Mutational series of an antibody Fv designed against ribosomal protein eL31

The target is large ribosomal subunit protein eL31 (rpl31e) from Aeropyrum pernix.

Target sequence: MPSEGTWVYVVNLRRVYWGRRTRRAIRAVRMVREFVRRHTKADEVVIDNELNNYIWSRSREKPPARVKIIVSIREEEPEEGGERIRKAVVRLAGRKLRPGRYKG

Starting Fv, with the heavy chain (HC) and light chain (LC) each numbered sequentially: VH: QVQLQQSGPRLVRPSQTLSLTCAISGDSVSSDAAAWSWIRQSPSRGLEWLGRTYYNSKWSNDYAVSVKSRITVNPDTSRNQFTLQLNSVTPEDTALYYCARLDYYSIGWYFDYWGQGTLVTVSS VL: QSALTQPASVSGSPGQSITISCTGTSSDVGGWDYVTWYQQHPDKAPKVLLYAVSNKPSGVSSRFSGSKSGNTASLTISGLQAEDQADYHCSSYTYSYTWVFGGGTKLTVL

Modelled complex:
Amino acid sequence: MPSEGTWVYVVNLRRVYWGRRTRRAIRAVRMVREFVRRHTKADEVVIDNELNNYIWSRSREKPPARVKIIVSIREEEPEEGGERIRKAVVRLAGRKLRPGRYKG
Amino acid sequence: QVQLQQSGPRLVRPSQTLSLTCAISGDSVSSDAAAWSWIRQSPSRGLEWLGRTYYNSKWSNDYAVSVKSRITVNPDTSRNQFTLQLNSVTPEDTALYYCARLDYYSIGWYFDYWGQGTLVTVSS
Amino acid sequence: QSALTQPASVSGSPGQSITISCTGTSSDVGGWDYVTWYQQHPDKAPKVLLYAVSNKPSGVSSRFSGSKSGNTASLTISGLQAEDQADYHCSSYTYSYTWVFGGGTKLTVL
């Protein structure tokens, strides 16, 4: 399994427009969380407030169709005797940052 | 080069409003790549992050819980600057105040440019 | 009270190695890879030294290194030099969408 690192992804959010208009931004945030879990195997996913605000920026009915994200993964053992957990922090990526794996 | 230049009064009386300004050169306050923050420093508390303003299709703010009820951080796009307004100050608000930029285009997510600092004394 | 605990002071002789600790909680230092160290000389603003626990910006000496175990991050300065005499601050992202700092550590070079 990949250990720790930083990745940049572009997430396609267009499917949120297939459901109720008033829940599109909520579903867009959920879709990002599920994308990160699937692609990184993270146990915990935290969406940074700035990214959340970007998804809501026009209205709850008009989230962006695509979003570029930075995902930082850390594996930690919880206190004593626990299994390692993968934690992900997800934040908005700059427009010029290329998708892919980054060290650091 | 990004530079941050601070201005504002250095003495404020208790219960009044502390107001500081941070002028930006080499970048735009409306950059969708940065967040503009205020951080203060005192001997008893060290560095303390107060809040930020940032533009992401619209203006947003986040504030530290300790000051959330008293603080406002506002951009001024026409002058390419941002301000701190801290209401109802007490002597505990005496500190060296910094403005700083957080560049979230970088993978590191840290405060990369700081103003020169403004020592503000709250006293009768 | 600062949110992150650092020793108030540390001292060392030129050429020695010293380590400065920064202890937080599982909600900040322990939970995230967003621990940053800043160096601050007298009458100057803080300047980033390490970010994301152990990474160096361009121009930062290889003598500085960082690590993290559990809720404690560490800054190690090897080959101590007179110019390293300064205050050192750690910071961390928190789950409440804010930043917290340590109380700072004054390093004296003997």

All structures and binding effects described here are computed predictions, not measurements.

Round 1 mutates S to W at LC position 26, in CDR-L1, and this is predicted to matter little for binding. The serine has no stable contact with the target, and the tryptophan only grazes target E44, which suggests that the position is too peripheral for a large ring to contribute. The starting design remains the reference, the best design so far, on which each mutation is made.

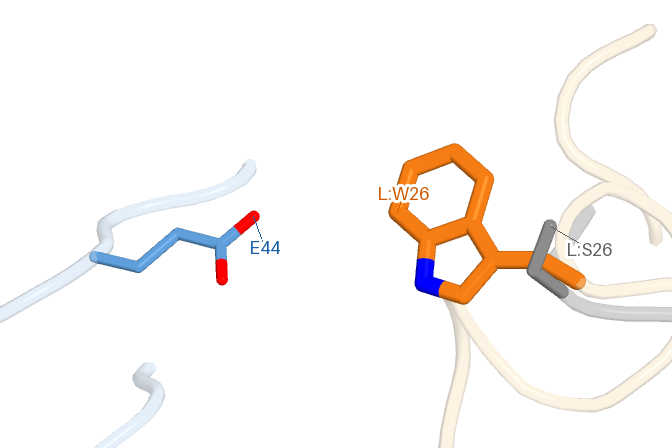
S to W at LC position 26 near target E44, with the old side chain in gray, the new one in orange and target residues in blue. Here and below, any dashes link polar atoms that lie close in one sampled model; the text goes by what most predictions agree on, which may be fewer bonds.

Round 2 examines N to Q at HC position 56, in CDR-H2, and the result is a predicted loss of binding relative to the reference. The asparagine rests against target Y54, whereas the glutamine variant cannot be placed reliably on the target. The longer amide may fit poorly, but there are no dependable contacts to show this. The mutation is dropped.

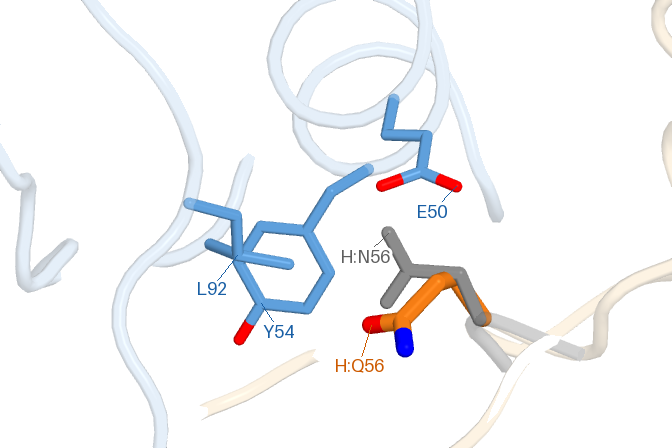
N to Q at HC position 56, with target E50, Y54 and L92.

In round 3, introducing N to R at HC position 56 greatly improves the modelled grip on the target. The arginine forms a salt bridge with target E50 and lies against target L92, although hydrogen bonds to target N49 and N53 are lost elsewhere. Since glutamine also lengthens the side chain but does not help, the gain probably reflects a positive charge with enough reach to meet the carboxylate. This variant becomes the reference.

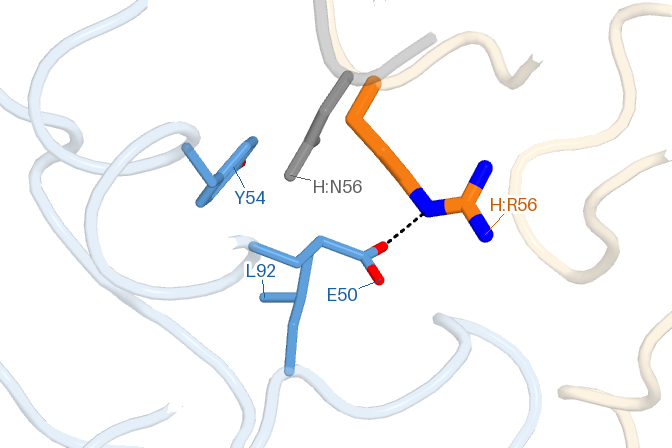
N to R at HC position 56, with target E50, Y54 and L92.

Round 4 mutates I to D at HC position 107, in CDR-H3, and this is predicted to hurt binding severely. The isoleucine sits against target T6, L97 and Y102 and makes a backbone hydrogen bond to target R91. With aspartate, no reliable binding mode emerges, plausibly because burying a carboxylate against this largely nonpolar patch costs it its hydration. The reference is unchanged.

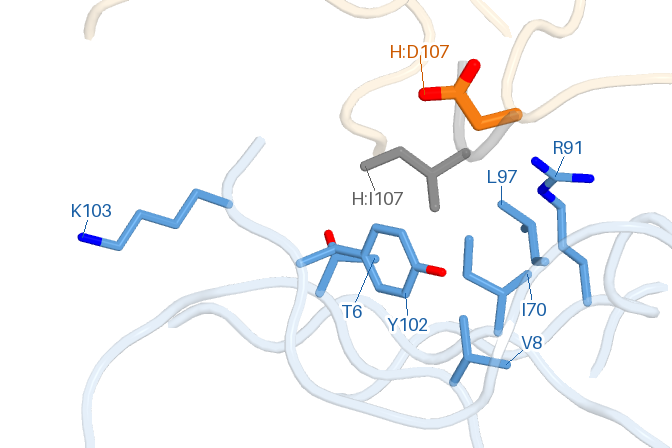
I to D at HC position 107, with target residues including T6, R91, L97 and Y102.

Round 5 examines I to F at HC position 107, and the result is a gain in predicted binding. Phenylalanine keeps the backbone hydrogen bond to target R91 and the contact with target Y102, and exchanges target T6 and L97 for K103. Elsewhere, LC A52 gains a backbone hydrogen bond to target K103. A flat ring may suit the neighboring tyrosine and the aliphatic part of the lysine better than a branched chain does. The mutation is carried forward.

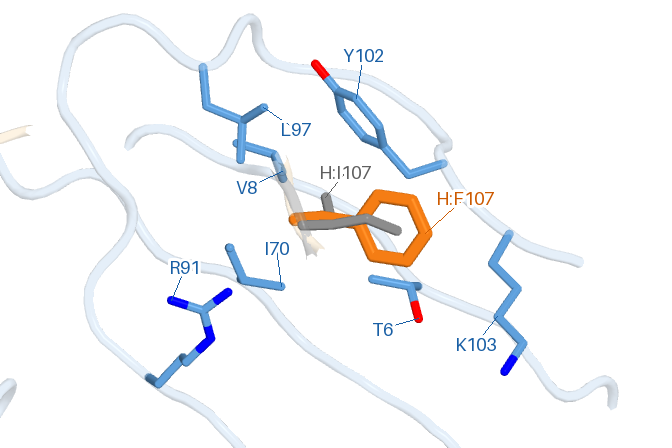
I to F at HC position 107, with target residues including R91, Y102 and K103.

In round 6, introducing A to T at HC position 33 together with Y to F at HC position 104 greatly loosens the modelled grip. HC A33, in CDR-H1, has no lasting target contact, while HC Y104, in CDR-H3, hydrogen-bonds to target E50 and lies against both E50 and G94. The double mutant yields no trustworthy complex. Loss of the tyrosine hydroxyl is a plausible cause, but the threonine's effect cannot be separated from it. Neither mutation is kept.

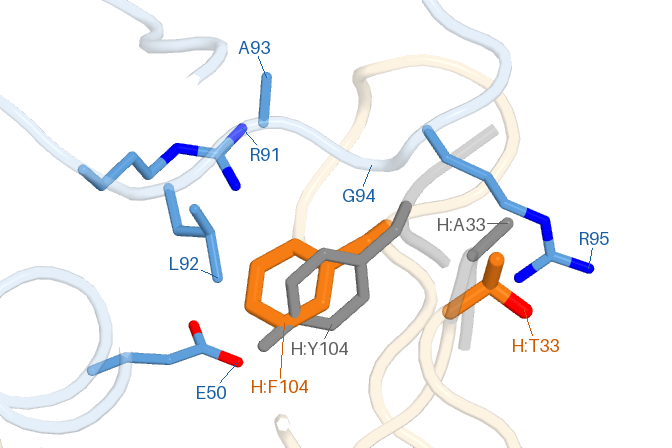
A to T at HC position 33 and Y to F at HC position 104, with target residues including E50, G94 and R95.

Round 7 mutates W to M at HC position 109, in CDR-H3, and binding is predicted to suffer greatly. The tryptophan lies against target R91, a pairing that can offer both broad surface contact and cation–π attraction. The methionine variant has no dependable placement, perhaps because a flexible thioether cannot replace the indole face. The tryptophan is retained.

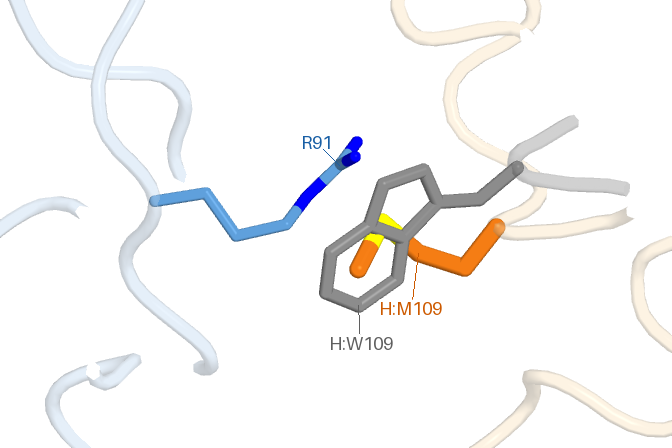
W to M at HC position 109, with target R91.

Round 8 examines F to M at HC position 107 combined with D to N at LC position 33, and the result is a large predicted loss. The methionine keeps the backbone hydrogen bond to target R91 and touches target T6, I70, L97 and Y102, but not K103. In CDR-L1, the asparagine contacts target R74 and V89 but lacks the aspartate's salt bridge to R74. Removal of the ring, the charge or both could be responsible. The reference stands.

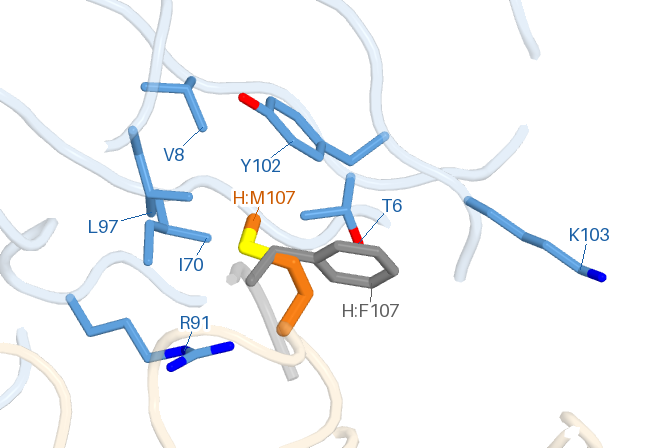
F to M at HC position 107, with target residues including T6, I70, L97 and Y102.

In round 9, introducing W to Q at HC position 109 sharply weakens the computed hold on the target. The indole that meets target R91 is removed, and the resulting complex is too uncertain to interpret. With both a polar and a nonpolar replacement faring poorly, the large aromatic surface appears to be what matters here. The mutation is discarded.

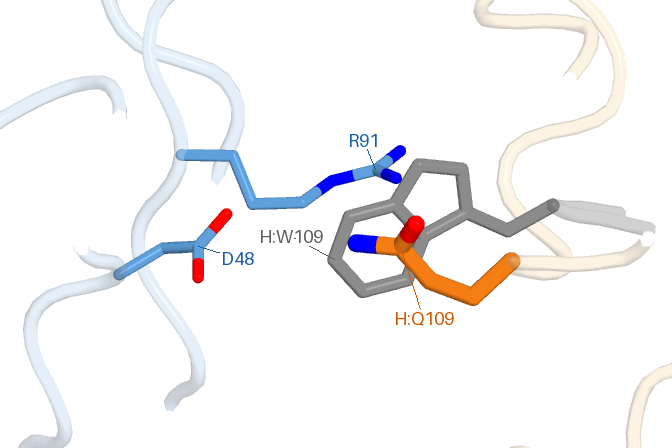
W to Q at HC position 109, with target D48 and R91.

Round 10 mutates A to S at HC position 33 and Y to Q at LC position 97, and the pair is predicted to help binding. Unlike the alanine, the serine lightly brushes the target loop at G94, R95 and K96. The glutamine, in CDR-L3, rests on target N49 as the tyrosine does, and a hydrogen bond appears between HC S57 and target S57. These modest changes do not reveal which mutation supplies the gain. Both enter the reference.

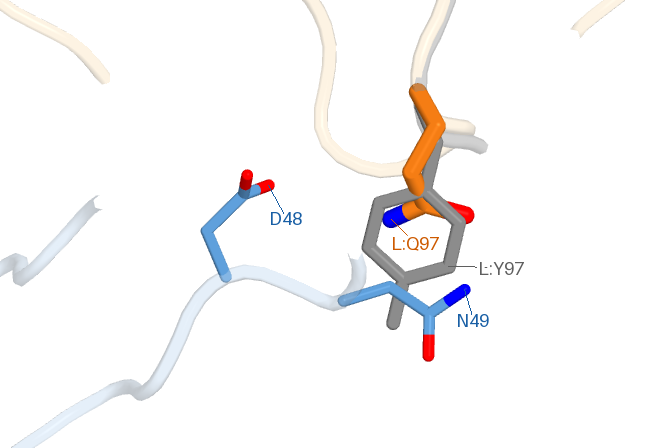
Y to Q at LC position 97, with target D48 and N49.

Round 11 examines G to S at LC position 30 with Q to Y at LC position 97, and predicted binding falls far below that of the reference. LC G30, in CDR-L1, makes a backbone hydrogen bond to target R74, and LC Q97 contacts target N49. The variant cannot be positioned with confidence. Serine may disfavor a loop conformation available to glycine, but the return of tyrosine may also contribute. Both mutations are dropped.

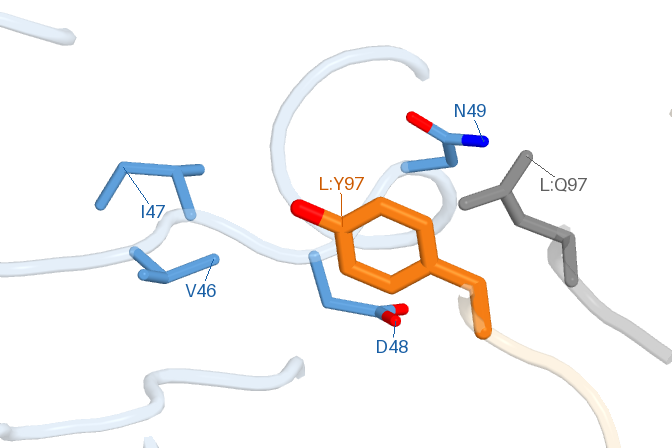
Q to Y at LC position 97, with target V46, I47, D48 and N49.

In round 12, introducing Y to F at HC position 105 along with Q to Y at LC position 97 leaves the modelled grip much looser. Either ring at HC position 105, in CDR-H3, lies against target K96, and LC Y97 touches target D48 as well as N49. The hydrogen bond between HC S57 and target S57 disappears. The local contacts do not explain so large a loss. Its recurrence with LC Y97 suggests that glutamine is preferable, although that mutation is not tested alone. The reference is retained.

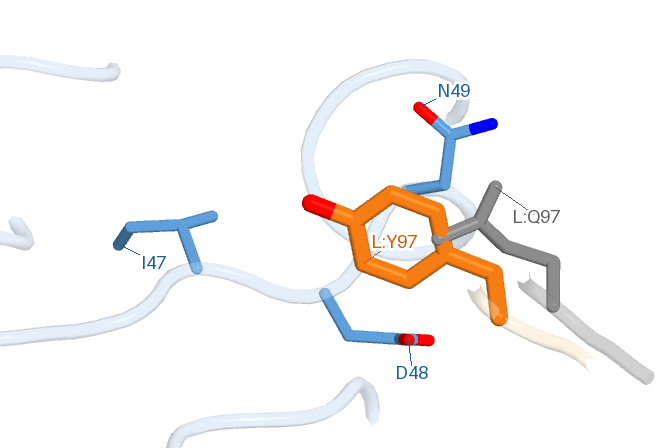
Q to Y at LC position 97, with target I47, D48 and N49.

Round 13 mutates Y to T at HC position 104, and this is predicted to hurt binding. The threonine only skims target E50 and R91, without the tyrosine's hydrogen bond to target E50 or its contact with target G94. The Fv shifts, and the salt bridge of HC R52 moves from target E50 to D48. Threonine is probably too short to deliver its hydroxyl to the same place. The tyrosine stays.

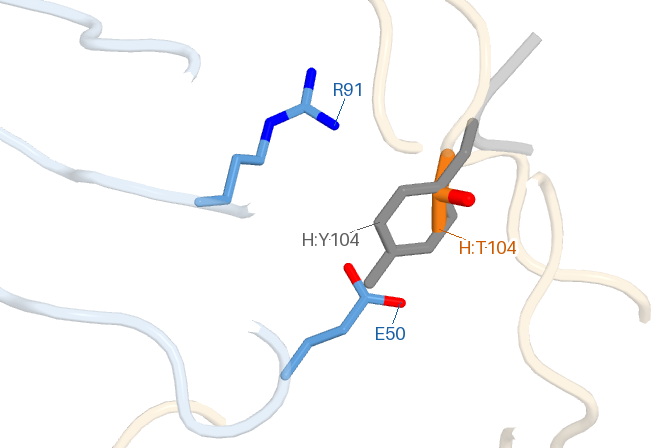
Y to T at HC position 104, with target E50 and R91.

Round 14 examines S to I at HC position 106, in CDR-H3, and the result is a large loss of predicted binding. The serine makes only marginal contact with target R91 and L97. The isoleucine settles against target T6, I70, L97 and Y102, with a backbone hydrogen bond to target R91. The Fv shifts, losing contacts that include HC D32 with target R95 and HC R56 with target Y54. The isoleucine may compete for the patch used by HC position 107, gaining local packing at the expense of the wider interface. It is not kept.

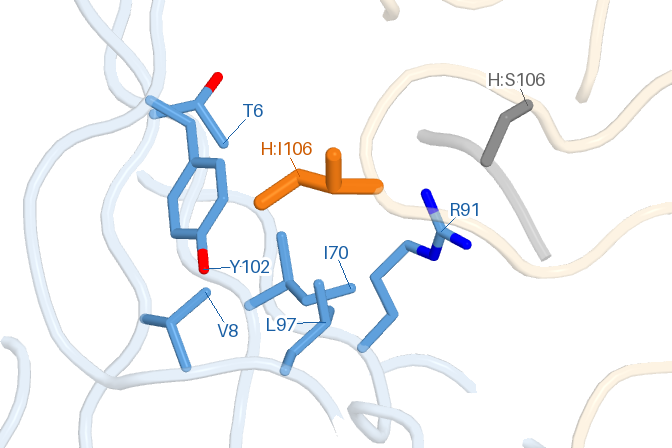
S to I at HC position 106, with target residues including T6, I70, L97 and Y102.

The best design overall is the reference set in round 10, which is predicted to bind far better than the start and has a confidently modelled interface. It carries A to S at HC position 33, N to R at HC position 56, I to F at HC position 107 and Y to Q at LC position 97.

Final sequence: VH: QVQLQQSGPRLVRPSQTLSLTCAISGDSVSSDSAAWSWIRQSPSRGLEWLGRTYYRSKWSNDYAVSVKSRITVNPDTSRNQFTLQLNSVTPEDTALYYCARLDYYSFGWYFDYWGQGTLVTVSS VL: QSALTQPASVSGSPGQSITISCTGTSSDVGGWDYVTWYQQHPDKAPKVLLYAVSNKPSGVSSRFSGSKSGNTASLTISGLQAEDQADYHCSSYTYSQTWVFGGGTKLTVL

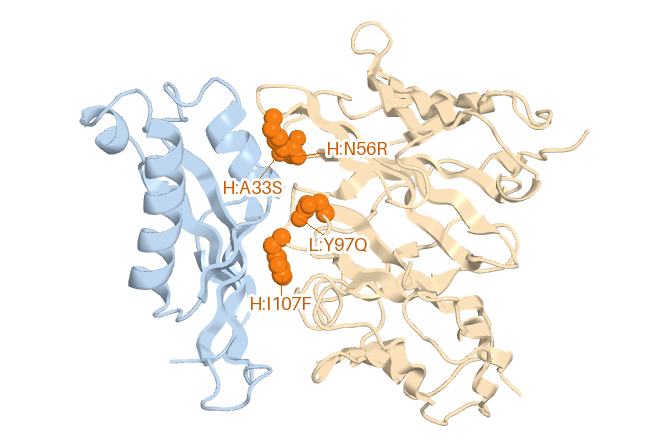
The whole final complex, with the target in pale blue, the Fv in pale orange and side chains that differ from the start as orange spheres.

The predictions favor a binder that surrounds target E50 with positive charge and hydrogen-bond donors, through HC R52, HC R56 and HC Y104. At target R91 they favor aromatic surfaces, especially HC W109, accompanied by LC Y34. HC position 107 is best served by a hydrophobic ring against target Y102, with its backbone hydrogen bond to target R91 intact. Around these residues, the best design keeps salt bridges from HC D32 to target R95 and from LC D33 to target R74. HC S33 and LC Q97 are favored as a pair, and support for LC G30, LC D33 and HC Y105 likewise comes only from combined mutations. The predictions disfavor glutamine at HC position 56, a short side chain at HC position 104, a bulky hydrophobe at HC position 106, an acid at HC position 107 and loss of the indole at HC position 109.